# Designing a nanobody against a 2H phosphoesterase domain

The surface covered by this nanobody is a helix rich in acidic and nonpolar side chains, together with neighbouring loops and strands. It belongs to the Swiss Army Knife 2H phosphoesterase domain-containing protein of Naegleria. All structures and outcomes here come from a structural model: they are plausible predictions, untested by experiment.

Target: MAPKHSSKIGKKTISSTLGQGELVFNGGYLGLSGEIVEIFCETFKPHIEKHVPKEYQKKKDDRDKSSHHHITLMLKEDVKKALEALPNVFPDFLPPNANAESLNIEHLLNVMAQNVNFSEIKCLGIGRQAKGSDETLFLVVEWPSANSFLQKVNATTRDFHITLGFKDKDIHGVAKNYTTLLK

Starting nanobody: QVQLVESGGGSVQAGGSLRLSCAASGTISNFLKMGWFRQAPGKEREGVAALFPKNSRAYYADSVKGRFTVSLDNAKNTVYLQMNSLKPEDTALYYCAARSPSSTDYSGQNGYDYWGQGTQVTVSA

Structure prediction before any mutation:
């Protein structure tokens, strides 16, 4: 029997004090979307309209094929690491006799739903990064339990953020935390 | 001060429909978010549906997706909850709630500033 693979698509509904949301693995990354994320964009909407050019927002929407927003938790490579770690780190949240070959994205999403706090998510405001002629604007997000989960499953901890827009392309590999907040 | 008044509750048999209304004393399009909540006896209050008035995006709890629809009538300053294919599990006191755009604390009590008194929905088997 062929093992289930991390490249499968999957989703899991989340309810929290911030509203409804969805954990979605789309084959490339695992992210959180829905009311839980959009409430921050709506709360900061006057500041976004003031500081994020509409052209930048259109570039983000074109990249995402959607005007909806998300918070990325894991890239595909980290999803694979997390699946491999689950039997050792979270055995009590898995079916009896689970091993890496029997686990799939649905198992990871279920374990995350039970072990990450979706009510603690905090938005600090608009951050900005620039590199050369590239510029990107985002909401800075603090989410300690998600980083704790990532560490436990050998995934990369992250500067969580909600991308709002960029001039030509987004900038990766740079800080997107409280040090980047607009003054 | 904003007042929210729910109406349209009642008794219906399983499979039936009801439409709840939430009339507001303030202009609904000025709110950041409107929500519908329900509370069954002995249970915690839960979110059912939410609507962002400015872009009309709506979100639903899994238990009601495909059966319930939230909508806004700006002319009547009223939010509706259309409830179809009702089940006994939908029996609860239903609340309308609104969030002010000036509120920045959404980590608190459900993230809403104004609450109605509720309207009872009872679904018989």
């Amino acid at each position: 029997m062929a093992p289930k693979h991390s490249s499968k698509i999957g989703k899991k509904t989340i309810s929290s004090t911030l509203g409804q949301g969805e954990l979605v693995f789309n084959g490339g990354y695992l992210g959180l979307s829905g009311e839980i994320v959009e409430i921050f964009c709506e709360t900061f909407k006057p500041h976004i309209e003031k500081h994020v050019p509409k052209e930048y927002q259109k570039k983000k929407d074109d990249r995402d094929k959607s005007s909806h927003h998300h918070i990325t938790l894991m890239l595909k490579e980290d999803v694979k690491k997390a699946l491999e770690a689950l039997p050792n780190v979270f055995p009590d949240f898995l079916p009896p006799n689970a091993n890496a070959e029997s686990l799939n994205i649905e198992h990871l999403l279920n374990v995350m739903a039970q072990n990450v706090n979706f009510s603690e998510i905090k938005c600090l405001g608009i951050g900005r990064q620039a590199k050369g002629s590239d510029e990107t604007l985002f909401l800075v997000v603090e989410w300690p339990s998600a980083n704790s989960f990532l560490q436990k499953v050998n995934a990369t901890t992250r500067d969580f953020h909600i991308t709002l827009g960029f001039k030509d392309k987004d900038i990766h590999g740079v800080a997107k935390n409280y040090t980047t907040l607009l003054k | 001060q904003v007042q929210l008044v729910e109406s349209g509750g009642g008794s219906v048999q399983a499979g039936g429909s009801l439409r709840l209304s939430c009339a507001a004393s303030g202009t609904i399009s000025n709110f950041l978010k409107m929500g519908w909540f329900r509370q069954a006896p002995g249970k915690e209050r839960e979110g059912v549906a939410a609507l962002f008035p400015k872009n009309s995006r709506a979100y639903y709890a899994d238990s009601v997706k495909g059966r319930f629809t939230v909508s806004l009538d700006n002319a009547k300053n009223t939010v509706y909850l259309q409830m179809n294919s009702l089940k006994p599990e939908d029996t609860a006191l239903y609340y309308c709630a609104a969030r002010s755009p000036s509120s920045t604390d959404y980590s608190g009590q459900n993230g809403y500033d104004y609450w109605g008194q509720g309207t009872q929905v009872t679904v018989s088997a």

Numbering is sequential along each chain, not by an antibody scheme. Changes are always in the binder, mostly in its recognition loops, CDR1 to CDR3. Each variant is built on and compared with the reference, the best design so far.

## 1. R57S/Y59H

In CDR2, R57 forms a salt bridge with target E38, hydrogen-bonds to S67 and rests against H68, while Y59 covers target G34 and E35. The predicted effect of replacing both is negative. No reliable pose emerges. Serine lacks arginine's reach and charge, a plausible cause, though histidine may share the blame.

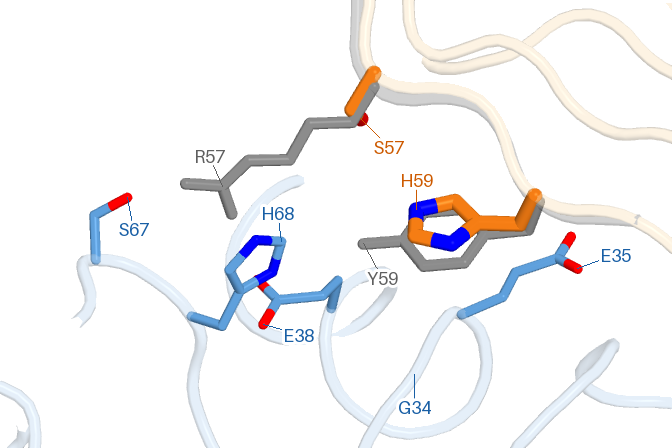
R57S and Y59H overlaid on the reference pose near target E35, E38 and H68, with old side chains gray, new ones orange and target residues blue. These views use one predicted model apiece and draw its polar contacts as dashes; the description keeps to bonds found in a majority of the models.

## 2. L32Y/K33S/Y59F

CDR1's L32 lies against target I39 and E42, and K33 touches I39 and pairs with E35. Y59 covers target G34 and E35. This variant is expected to be a weaker binder. Its placement is uncertain; losing the lysine's salt bridge may matter, but the three changes cannot be separated.

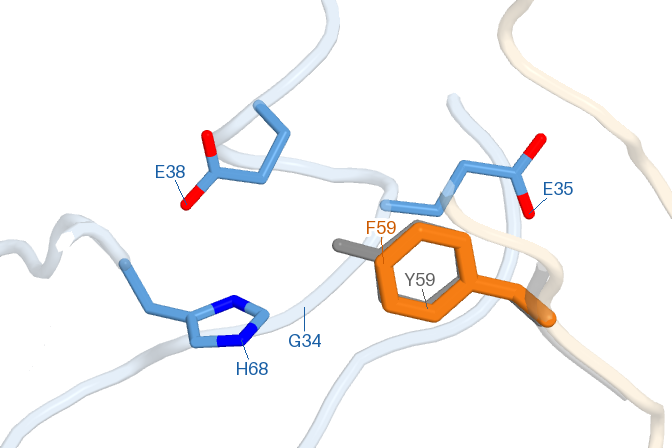
Y59F overlaid on the reference pose near target G34 and E35.

## 3. F52A/R99K/Y106L

CDR2's F52 spans target E35, E38, I39 and E42. In CDR3, R99 grazes target I39, and Y106 meets L18, F40 and T43. Together the changes have a negative predicted effect. The model cannot settle on a complex, perhaps because two broad rings give way to smaller side chains.

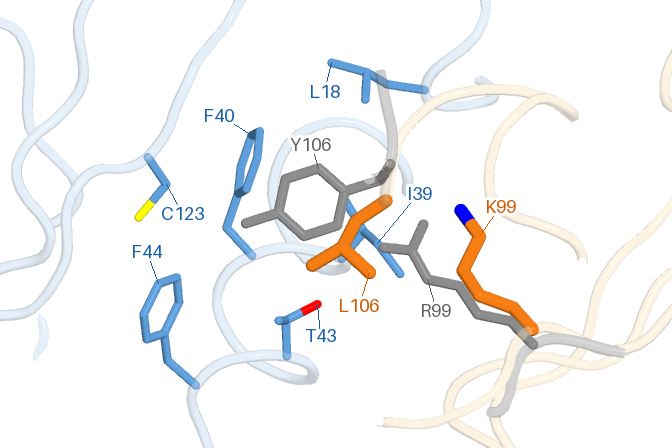
Y106L and R99K overlaid on the reference pose near target L18, I39, F40 and T43.

## 4. Y59K/Y106H

Y59 sits over target G34 and E35, and Y106 against target L18, F40 and T43. Weaker binding is expected when both are replaced. No dependable pose results. Histidine may be too polar for the leucine and phenylalanine, and lysine offers no flat ring to lay on the helix.

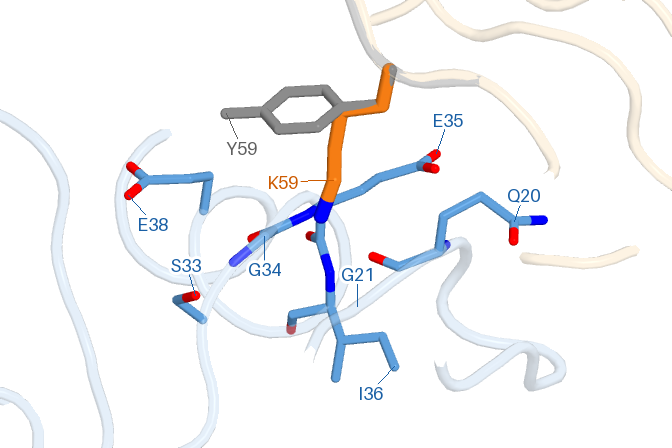
Y59K overlaid on the reference pose near target G34, E35 and E38.

## 5. P53V/R57V/S103N

P53 in CDR2 and S103 in CDR3 make no lasting target contact, whereas R57 engages target E38, S67 and H68. The predicted effect is negative, and the binding mode becomes uncertain. Valine can form neither the salt bridge nor the hydrogen bond, making R57V the likeliest cause.

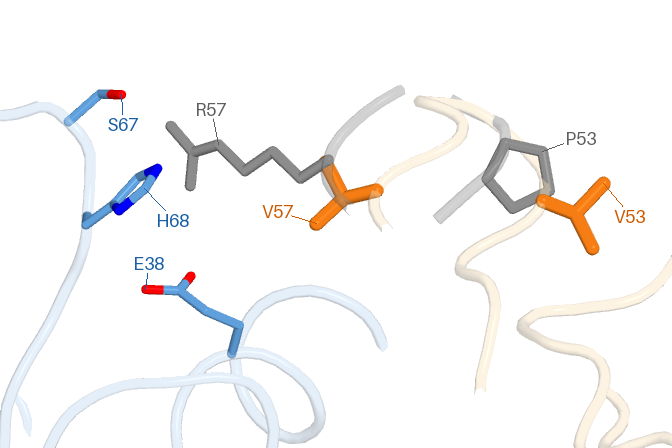
R57V and P53V, shown with target E38, S67 and H68.

## 6. N110D

N110, in CDR3, only brushes target T17. With aspartate there, the nanobody is expected to be a weaker binder. The model finds no convincing pose, which so marginal a contact does not explain.

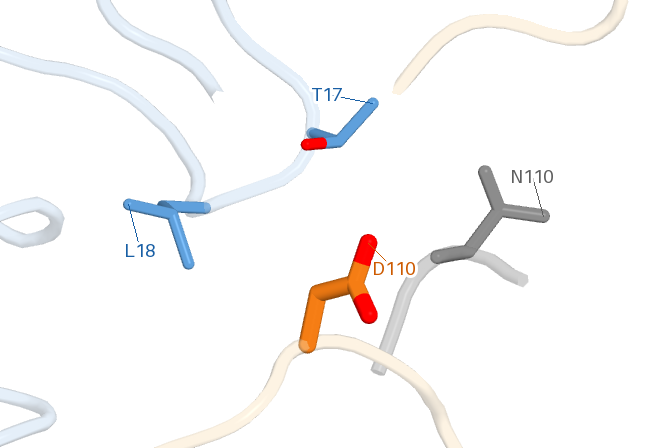
N110D overlaid on the reference pose near target T17 and L18.

## 7. P53V/S56G/N110D

CDR2's P53 and S56 have no steady partner on the target, and N110 just reaches target T17. The predicted effect is positive, and this variant becomes the reference.

The contacts at all three positions stay as they were. Since N110D alone was unfavourable, the gain presumably depends on one or both CDR2 changes. Removing a proline and adding a glycine could let that loop settle more comfortably.

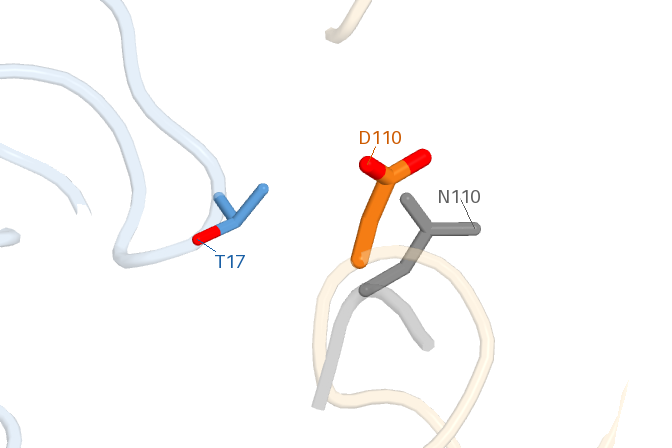
N110D beside target T17.

## 8. S100D/D110S

Within CDR3, S100 makes no lasting target contact and D110 skims target T17. This variant is expected to be a stronger binder, so both changes are kept.

Neither position gains a contact, although binder L32 shifts from target I39 to T43. The contacts give no clear reason for the improvement.

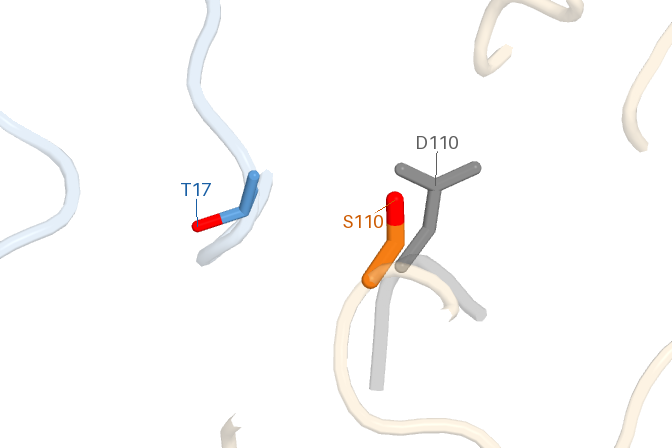
D110S beside target T17.

## 9. Y106F

In the current reference, Y106 rests on target F40 and T43. Removing its hydroxyl has a positive predicted effect, and F106 is carried forward.

The ring now reaches target L18 and I39 as well. Phenylalanine probably suits this largely nonpolar patch because it keeps the aromatic surface without a polar group to accommodate.

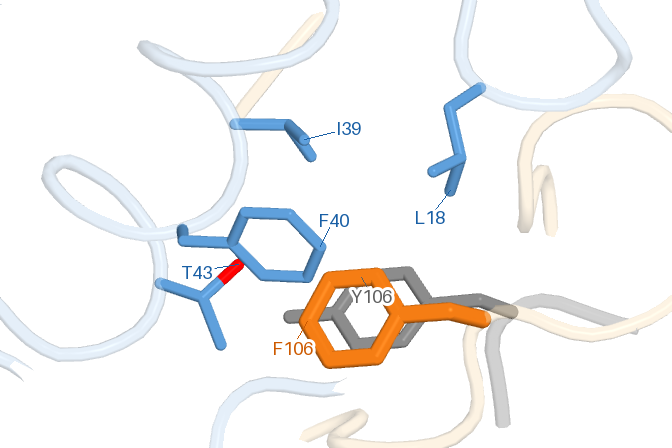
Y106F among target L18, I39, F40 and T43.

## 10. S103N/G111Q

In CDR3, S103 lightly touches target T43, and G111 lightly touches target T17. The pair is expected to make a much stronger binder, which becomes the reference.

N103 remains peripheral, but Q111 hydrogen-bonds to the backbone of target T17 and L18. Binder G108 also gains a backbone-to-backbone hydrogen bond with T17. Fastening CDR3 to this target loop is the likely benefit, although neither change is tested alone.

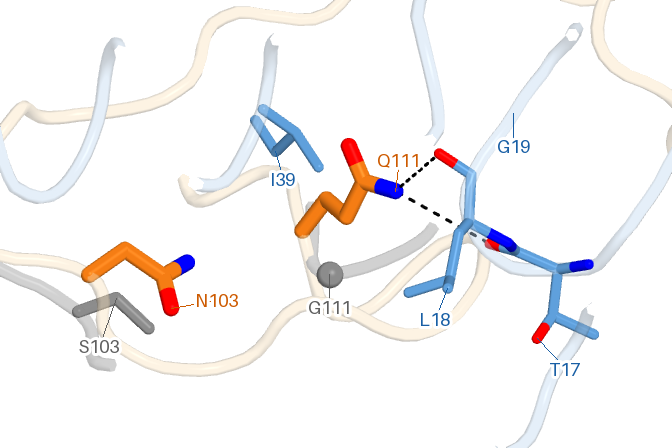
G111Q and S103N, shown with target T17, L18, G19 and I39.

## 11. A50R/S107H

CDR2's A50 makes glancing contact with target E35, as does CDR3's S107 with target T17. The predicted effect of enlarging both is strongly negative.

New contacts do form. R50 makes a salt bridge with target E35 and a hydrogen bond to Q20, while H107 meets target E120 and bonds to the backbone of S119 and I121. However, binder L32 and R99 lose their hold on target T43, and framework residue D62 no longer packs against target T13. The larger side chains may push the nanobody out of its earlier fit.

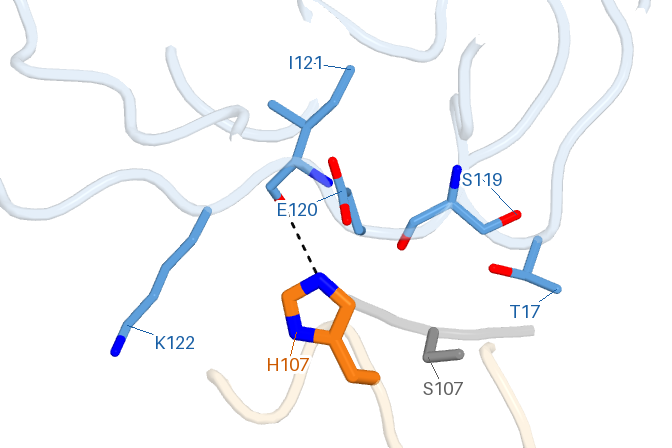
S107H, shown with target T17, S119, E120 and I121.

## 12. F52L/S107A

F52 lies across target E35, E38, I39 and E42, while S107 is at the fringe of target T17. A much weaker binder is expected. No trustworthy pose remains. Leucine is nonpolar but may not cover the helix as the ring does; S107A could also contribute.

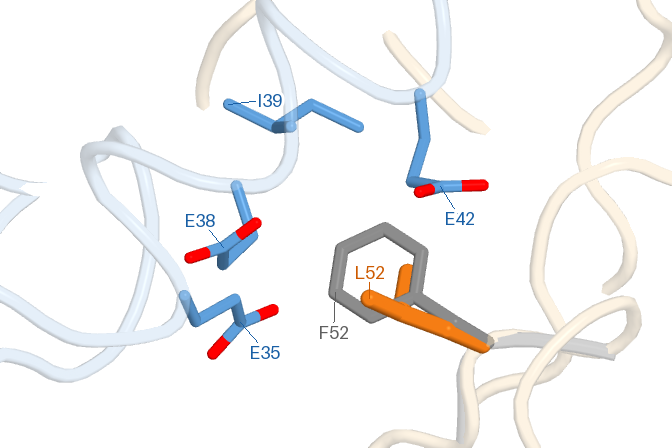
F52L overlaid on the reference pose near target E35, E38, I39 and E42.

## 13. R57Y/R99Q

R57 links target E38, S67 and H68. R99 now rests on target I39 and hydrogen-bonds to T43. Replacing both arginines has a large negative predicted effect, leaving the placement unresolved. Losing two positive charges beside an acidic helix, including the partner of target E38, is a reasonable explanation.

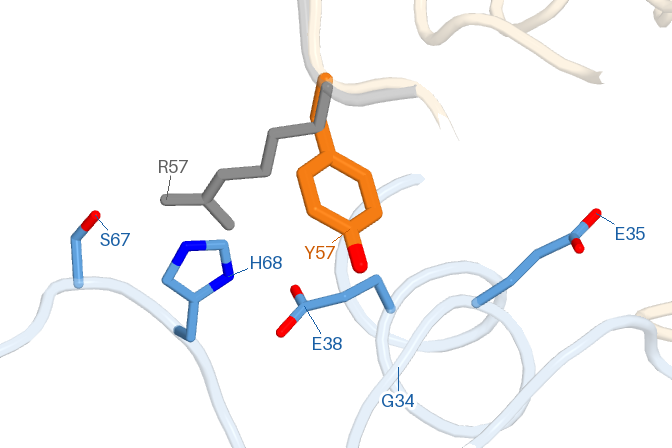
R57Y overlaid on the reference pose near target E38, S67 and H68.

## 14. L32I/N55S

L32 contacts target E42 and T43, and CDR2's N55 hydrogen-bonds to target E42. The predicted effect is neutral, so the reference stands.

I32 and S55 preserve those same contacts, while binder R57 adds a few with target E38, S67 and H68. Similar chemistry appears sufficient at both positions.

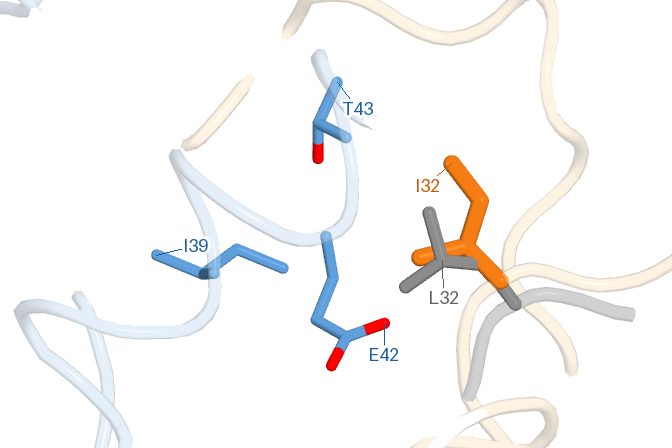
L32I beside target I39, E42 and T43.

## 15. Y59R/S107D

Y59 covers target G34 and E35, and S107 grazes target T17. This variant is expected to be a far weaker binder, and the model cannot place it with confidence. Arginine might seem suited to the nearby glutamates, but a ring may fit better over the exposed glycine. The aspartate could equally be responsible.

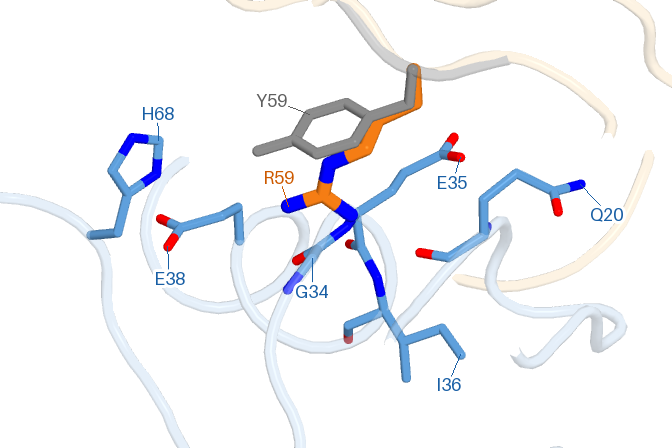
Y59R overlaid on the reference pose near target G34, E35 and E38.

## 16. L32S/N55Y

L32 leans on target E42 and T43, and N55 bonds to target E42. Here the predicted effect is sharply negative, with no clear binding mode. Unlike the changes in variant 14, these alter size and character: serine offers little nonpolar surface, and tyrosine may be too long for the hydrogen bond.

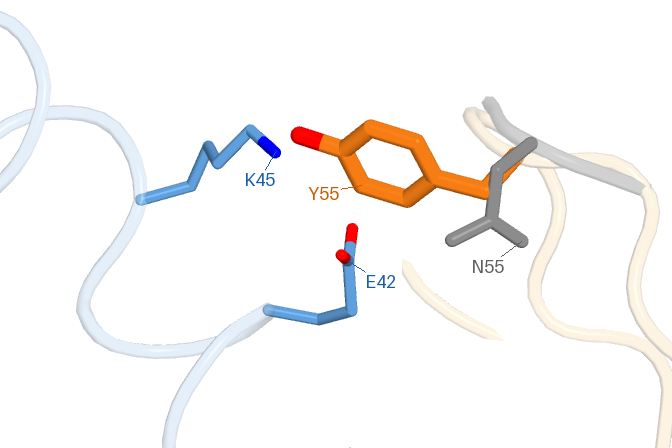
N55Y overlaid on the reference pose near target E42 and K45.

## 17. F52I/G108S

F52 covers target E35, E38, I39 and E42, and G108 pairs its backbone with that of target T17. Much weaker binding is expected from this combination. The pose is again unreliable. Isoleucine lacks the flat ring, and a side chain at binder position 108 may disturb a backbone shape that glycine allows.

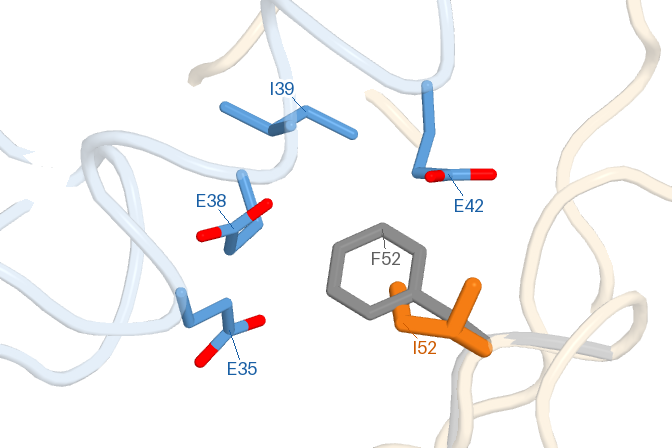
F52I overlaid on the reference pose near target E35, E38, I39 and E42.

## What this target wants from a binder

The best design is variant 10, carrying P53V, S56G, S100D, S103N, Y106F, N110S and G111Q. Its interface is modelled with confidence, and it is expected to be a much stronger binder than the starting nanobody.

Final nanobody: QVQLVESGGGSVQAGGSLRLSCAASGTISNFLKMGWFRQAPGKEREGVAALFVKNGRAYYADSVKGRFTVSLDNAKNTVYLQMNSLKPEDTALYYCAARDPSNTDFSGQSQYDYWGQGTQVTVSA

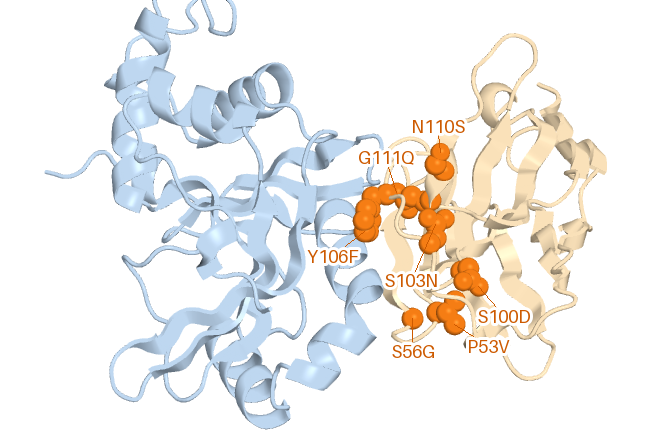
The final complex, with the target pale blue, the binder pale orange and side chains that differ from the start as orange spheres.

Along the helix, the predictions favor positive charges at binder K33 and R57, opposite target E35 and E38, and aromatic rings at binder F52 and Y59. Target E42 is served by a nonpolar leucine or isoleucine at binder position 32 and a small hydrogen-bond donor, asparagine or serine, at 55.

In CDR3, they favor phenylalanine over tyrosine at 106, against target I39, F40 and T43, with binder R99 alongside. Binder G108 and Q111 hold the backbone of the target's T17–L18 loop. Positions with little contact, such as binder 53, 56, 100 and 110, are also worth varying in combination.

The predictions argue against removing the salt bridges, replacing the rings with non-aromatic side chains, or enlarging binder positions 50 and 107 together. These cautions come from combined changes, so each position's share remains uncertain.